The target is hydroxyethylthiazole kinase from Pseudovibrio.

Target sequence: MSYKAEDLWQVFENLRERGVRVHCLTNSVAQSITANIMLACNIVPSMTAAHDEIPAFVEGVDGLLVNLGTLDGKRRHGIRLGLENAAKKSIPVVLDPVKVDRTDIRMEFAKDILQDNISILKANMTESAGLSGAVREDTLLARTGNEDAVFGREATYTIGNGHAYMDKVTGIGCALGGVLAGFAAVEPDQELAVVAALAVYGVCGEIAAEQANGPGSFTPAFIDTLYGLKADQFNERLKLETMNNKGGVLA

Starting minibinder sequence: NILAILEQMEQIVRQQIRDVRDEIEANADADDESKEGSKELYIILFALYILLHDIRQAQKKVRQQ

The two are predicted to dock like this:
């Protein structure tokens, strides 16, 4: 099945109209930018890492972001509490295994929690290569890079939108995890939700880069673009390709 | 040439995908051991989807030259 620009845009429009809450168990470097980017999409963040608060906060949200940056024993315990409570509520969970390829302890932790209730794995090529054997059938891979790919059950979707400045600002990639969780919270079709989020994010990255004078001015432009993106801007710029996964020659 | 090689690789991977999907379907009503084998087949299938995508991306780059 191939999605049209209108299908993707409808997810974002629904998100802007209704709003959702997402709890973020994320790294200390990315908390502020993640919160502001999420708010621009009408996704209300909560960020507490306190073990005695996590169950109550996850109870009150529609999605969970788990980001493995700045990982330590305290964060690992908090993440397990978050996953446990997200499972009770059956809310979508996004895993961002930041630089998981760089240490064995982060890789082994990521492989372990992938056996739990991870809905969406958001990872680049090197991160996902080390984790591919641990990805369950019901976990959707969003592989980020120069082009983003969503490996669905019946089709692979490629999103060609984005700009190099997105890699020049700390936290833009981490913040995408919060946006993915928000889209998945509002849209039950998980593949549609993820494709829509990546498309909106990439299109806004392109528009913001045209307004920015470099990485230093990119973030304000990106946040404002997410807040103000219009359907015609999205439709005009969208670069979406769909490839059937059934193994036959595409008709 | 390089494009012809990539197209040949694509057809091989597509055939492997069909074979793995057929085996998973054959296991759908099977015993627990066959269902456990399907977990391994899903891992293989996932790797094949990624490989197919990367072959297709390489084809696009060659055509743009």

All structures and outcomes described here are computed predictions that no experiment has verified.

The first variant carries Gln57→Arg in the binder's second helix, and computed binding is essentially unchanged. Neither version settles into a reliable position on the target, so there are no contacts to compare. The starting sequence remains the working design.

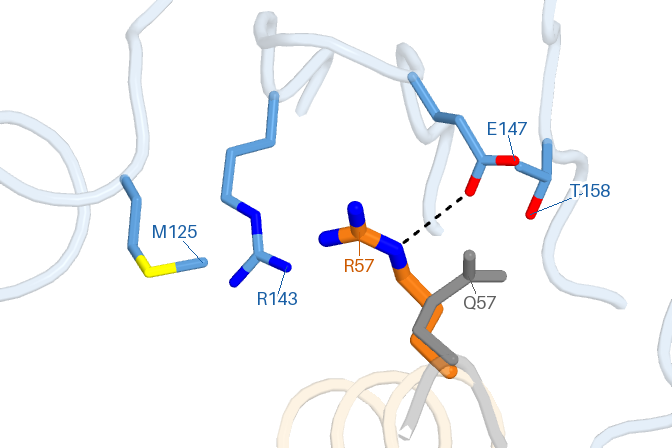
Gln57→Arg, with the old side chain in gray, the new one in orange, and target Met125, Arg143, Glu147 and Thr158 in blue. Only one of the repeated predictions is pictured each time, with dashes for its possible hydrogen bonds; a bond that most other predictions lack is treated as absent in the text.

With Phe46→Leu, also in the second helix, the binder is predicted to bind far better. It now takes up a defined position, with Leu46 against target Val135, Leu141 and Phe151. This hydrophobic patch probably accommodates a branched aliphatic side chain more easily than a rigid ring. The variant becomes the working design.

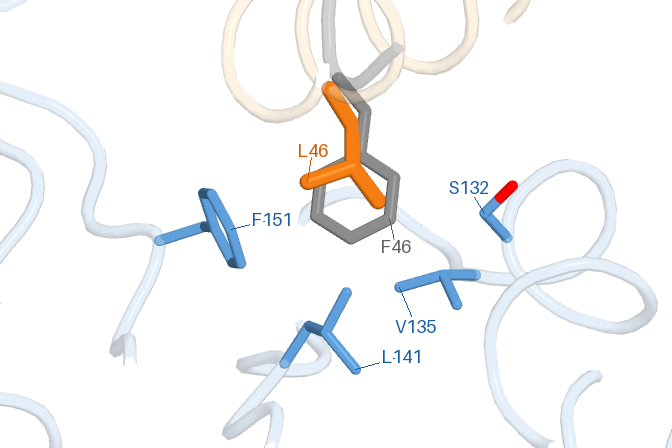
Phe46→Leu beside target Ser132, Val135, Leu141 and Phe151.

Ser38→Arg, in the same helix, sends computed binding sharply down. Ser38 has no lasting contact with the target, yet with arginine the binder no longer docks reliably. The contacts do not explain why. Ser38 stays.

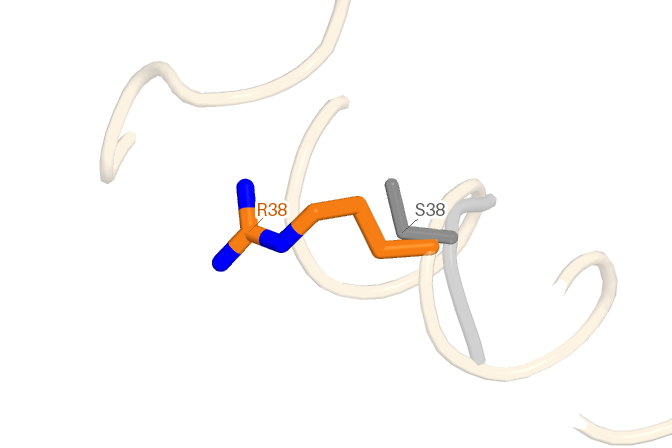
Ser38→Arg overlaid on the earlier design's pose, with no target residue near enough to show.

Gln57→Arg, now alongside Leu46, leaves predicted binding about level. The glutamine only grazes target Glu147 and Thr158, whereas arginine forms salt bridges with Glu147 and Glu241. The cost of taking these charges out of water may cancel the benefit of pairing them. The substitution is not kept.

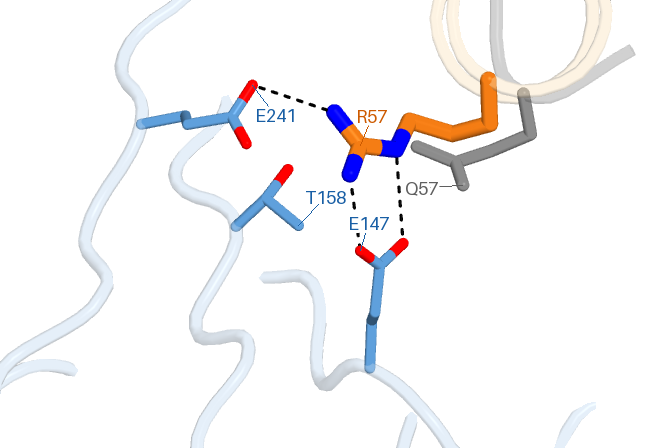
Gln57→Arg with target Glu147, Thr158 and Glu241.

A variant combining Asp22→Ala in the first helix with Ile43→Pro in the second is predicted to bind better. Position 22 has no persistent target contact before or after, and Pro43 rests on target Gly133 as isoleucine does. The contacts offer no clear cause, and neither substitution can be credited alone. Both enter the working design.

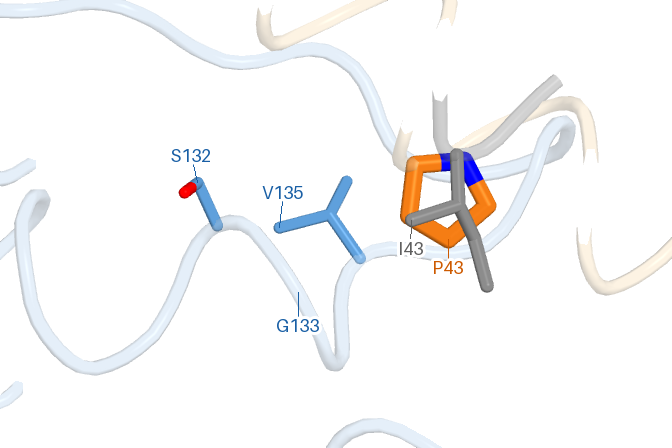
Ile43→Pro near target Ser132, Gly133 and Val135.

Leu52→Asp, in the second helix, makes little difference to computed binding. Either side chain lies against target Met243, and binder Arg14 gains a hydrogen bond to the backbone of target Gly248. Tolerance of a charge suggests that position 52 is partly exposed. Leu52 is retained.

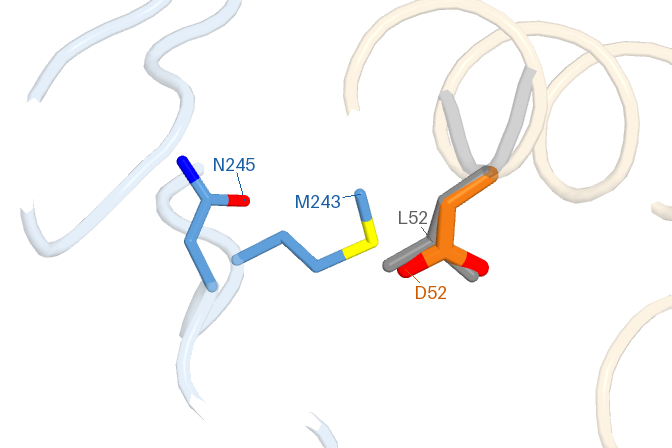
Leu52→Asp with target Met243 and Asn245.

Predicted binding holds steady with Arg18→Asn in the first helix. Arginine lies against target Gly247 and hydrogen-bonds to its backbone, while the shorter asparagine just brushes Lys246. A new hydrogen bond from binder Arg14 to the backbone of target Lys246 may compensate. The working design keeps Arg18.

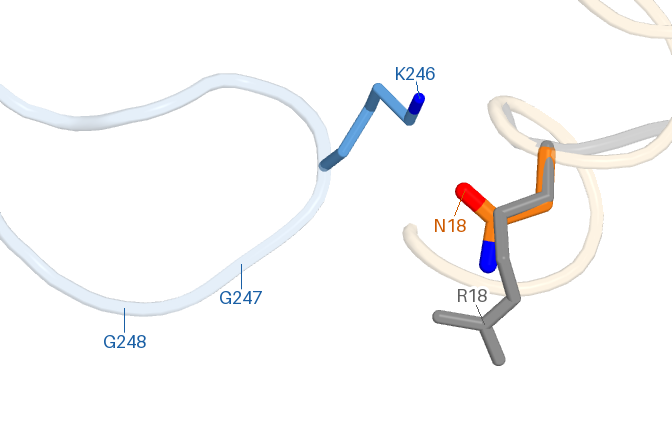
Arg18→Asn beside target Lys246, Gly247 and Gly248.

The Ile50→Phe variant, altered in the second helix, is predicted to bind far worse. Isoleucine sits against target Phe151, and the new ring also reaches Ser128, Ser132 and Leu141. Meanwhile, binder Tyr49 comes into contact with target Phe151 and loses its hydrogen bond to the backbone of target Arg153. The added bulk seems to disturb the neighboring fit despite touching more of the target. Ile50 stays.

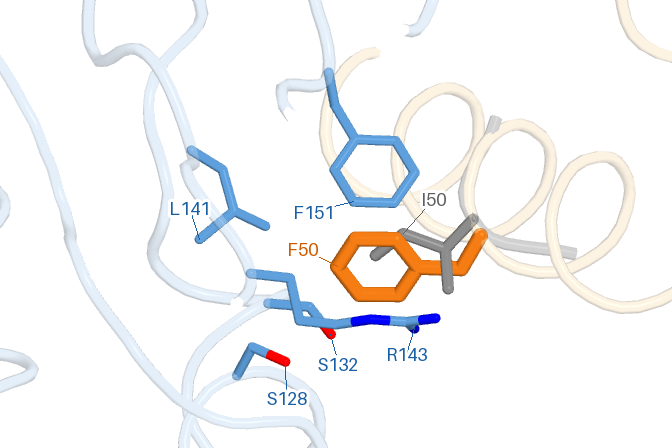
Ile50→Phe among target Ser128, Ser132, Leu141, Arg143 and Phe151.

Arg56→Lys, further along that helix, leaves computed binding much as it is. Both long, positive side chains lean on target Met243 and appear interchangeable there. Binder Lys60 gains a salt bridge with target Glu147, without evident benefit. The variant is set aside.

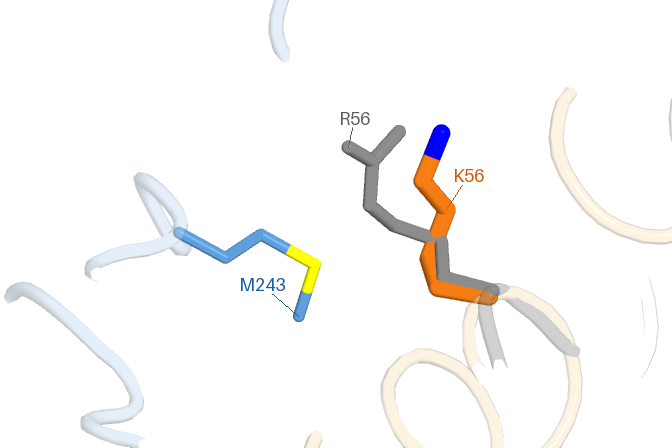
Arg56→Lys next to target Met243.

When Tyr49→Glu and Asp54→Val are made together in the second helix, computed binding falls steeply. In the working design, Tyr49 hydrogen-bonds to the backbone of target Arg153 and touches Asn245, while binder Asp54 forms a salt bridge with target Arg143. The variant has no dependable placement at all. Losing either set of contacts could be responsible, and both substitutions are discarded.

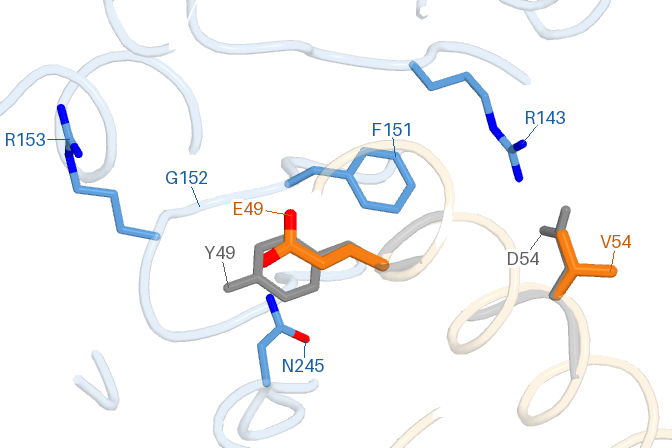
Tyr49→Glu and Asp54→Val overlaid on the earlier design's pose, with target Arg143, Phe151, Gly152, Arg153 and Asn245.

With Ile50→Thr, the binder is predicted to bind worse. Threonine still meets target Phe151, but it is smaller and more polar, and probably covers the ring less well. Taken with the phenylalanine result, this suggests that position 50 needs a nonpolar side chain of moderate size. Isoleucine remains.

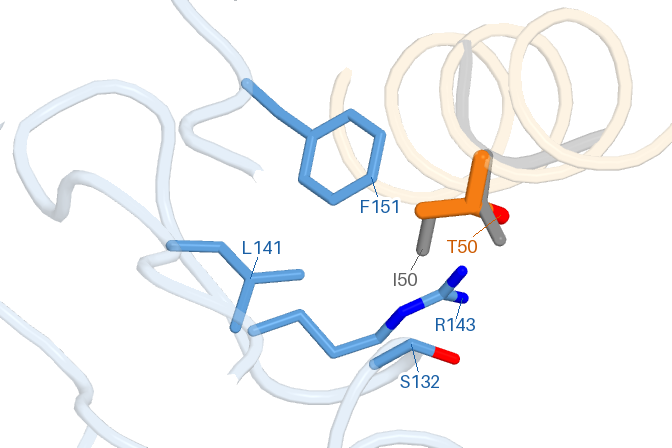
Ile50→Thr with target Ser132, Leu141, Arg143 and Phe151.

Pairing Arg14→Leu in the first helix with Asp54→Trp brings computed binding down. Leu14 keeps contact with target Gly247 and adds Lys246, but lacks arginine's hydrogen bond to the Asn244 backbone. Binder Trp54 gives up the salt bridge to target Arg143 and finds no stable partner. Elsewhere, binder Arg18 and Arg56 gain hydrogen bonds to the target backbone at Lys246 and Asn244, respectively, and binder Leu52 shifts from target Met243 to Asn245. The lost polar contacts may outweigh these gains, though the two substitutions cannot be judged separately. Neither is kept.

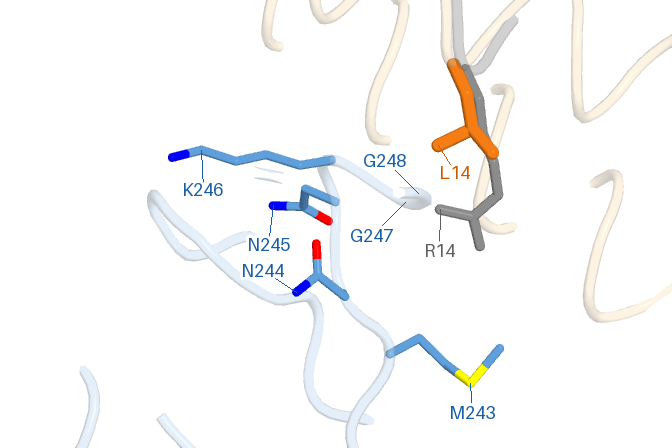
Arg14→Leu alongside the target stretch from Met243 to Gly248.

Pro43→Ser has no appreciable effect on predicted binding. Proline's packing against target Gly133 gives way to a hydrogen bond from serine to that residue's backbone, apparently an even trade. Pro43 stays.

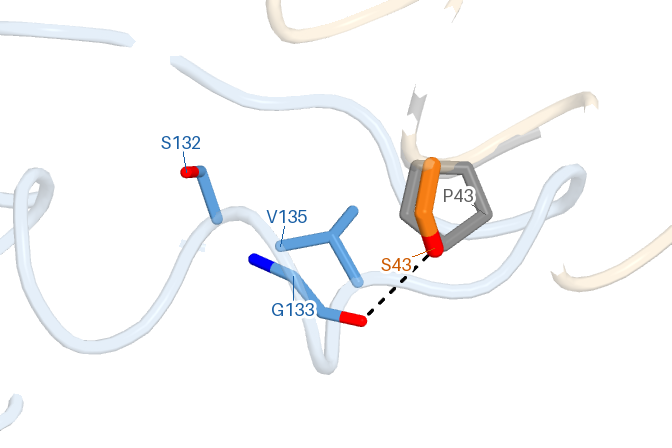
Pro43→Ser near target Ser132, Gly133 and Val135.

Gln57→Arg returns on the current working design, and computed binding is again about the same. A salt bridge with target Glu147 replaces glutamine's glancing contacts with Glu147 and Thr158. Charge pairing seems to add little here, and Gln57 is retained.

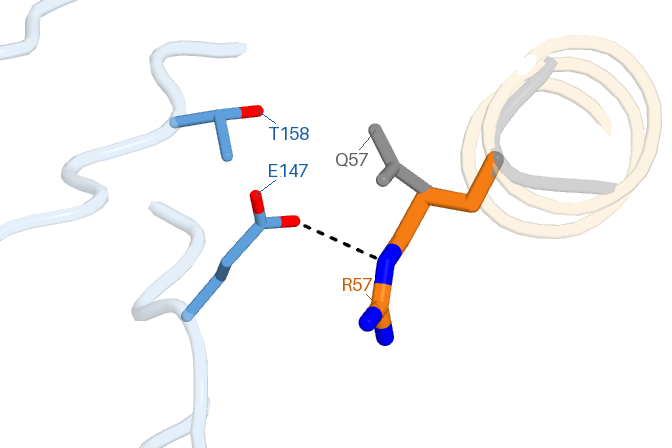
Gln57→Arg with target Glu147 and Thr158.

Computed binding goes up with Tyr49→Lys. Lysine preserves the contact with target Asn245 and the hydrogen bond to the Arg153 backbone, and also bonds to the Gly152 backbone. Its flexible chain and terminal amino group plausibly suit the carbonyls of this loop. In the first helix, binder Ile17 gains contact with target Lys246 and Gly247, while binder Arg21 trades a salt bridge with target Glu154 for a hydrogen bond to the Asn245 backbone. Lys49 joins the working design.

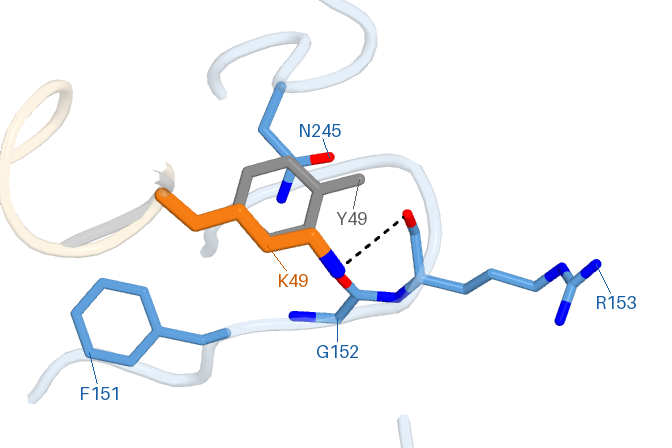
Tyr49→Lys beside target Phe151, Gly152, Arg153 and Asn245.

A variant with Tyr42→Phe and Arg56→Lys, both in the second helix, is predicted to bind about equally well. Phe42 lacks tyrosine's hydrogen bond to target Glu137 but lies along Val135, Arg136 and Glu137, so broader packing may make up the difference. Binder Lys56 maintains contact with target Met243, and binder Leu52 loses touch with target Asn245. Neither substitution is carried forward.

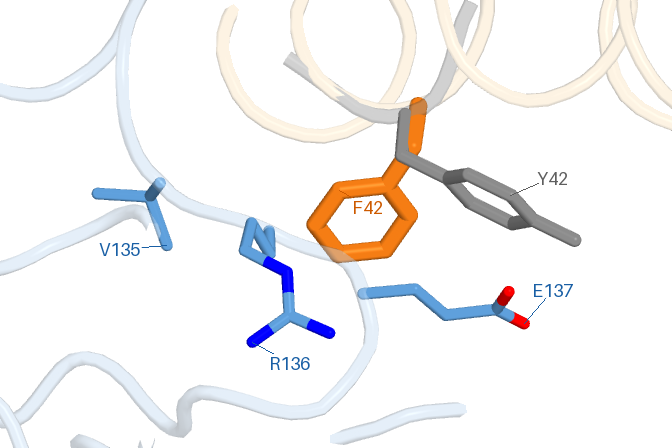
Tyr42→Phe with target Val135, Arg136 and Glu137.

Together, Arg18→Thr and Lys49→His give a variant predicted to bind worse. Thr18 hydrogen-bonds to the target backbone at Gly248 instead of Gly247. Binder His49 touches and hydrogen-bonds to target Asn245, but loses the backbone bonds to Gly152 and Arg153. Binder Ile17 and Arg21 stop packing against target Lys246, although binder Arg14 gains hydrogen bonds to the target backbone at Lys246 and Gly248. Losing lysine's hold on the loop is a plausible cause, but Thr18 may contribute. The working design is unchanged.

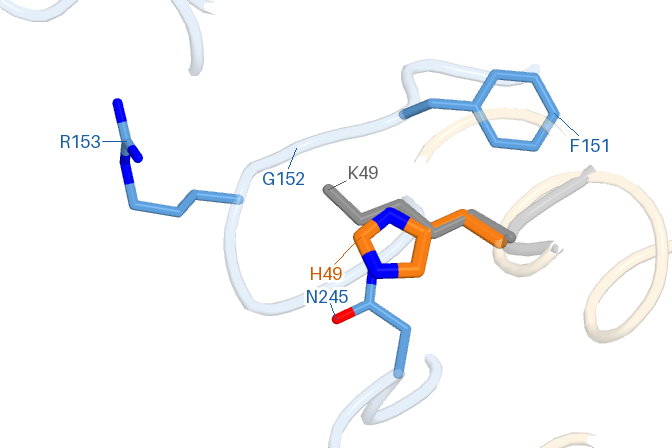
Lys49→His beside target Phe151, Gly152, Arg153 and Asn245.

The best design overall carries Asp22→Ala, Ile43→Pro, Phe46→Leu and Tyr49→Lys. It is predicted to bind far better than the starting sequence, through a confidently modelled interface.

Final sequence: NILAILEQMEQIVRQQIRDVRAEIEANADADDESKEGSKELYPILLALKILLHDIRQAQKKVRQQ

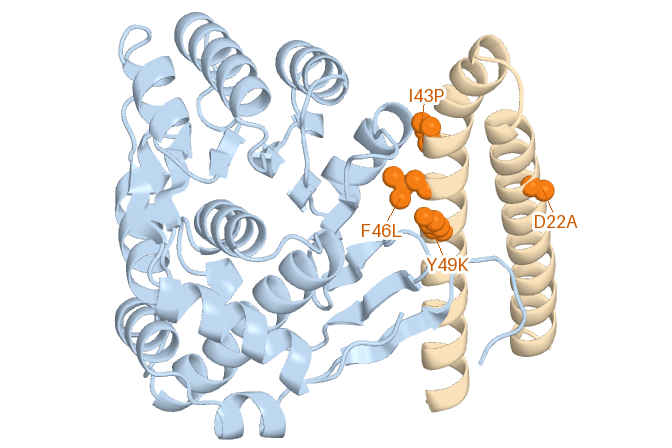
The final complex, with the target in pale blue, the binder in pale orange and side chains that differ from the start as orange spheres.

The predictions favor medium-sized aliphatic side chains against the target's hydrophobic patch around Leu141 and Phe151, with leucine at binder position 46 and isoleucine at 50. Nearby, binder His53 covers target Ala149, Phe151, Thr156 and Thr158, though no variant tests it. At binder position 49 they favor lysine, which can donate hydrogen bonds to the target backbone at Gly152 and Arg153.

Around this center, binder Arg14, Ile17, Arg18 and Arg21 engage the target stretch from Asn244 to Leu250. Binder Asp54 pairs with target Arg143 and looks worth keeping, although it is only ever replaced alongside another residue. Binder positions 18, 42, 43, 52, 56 and 57 each accept an alternative with little predicted effect.

The predictions argue against phenylalanine at binder position 46 or 50, a small polar residue at 50, and arginine at 38. Extra contacts alone do not ensure better computed binding, and this target appears to reward a well-sized fit more than an added salt bridge.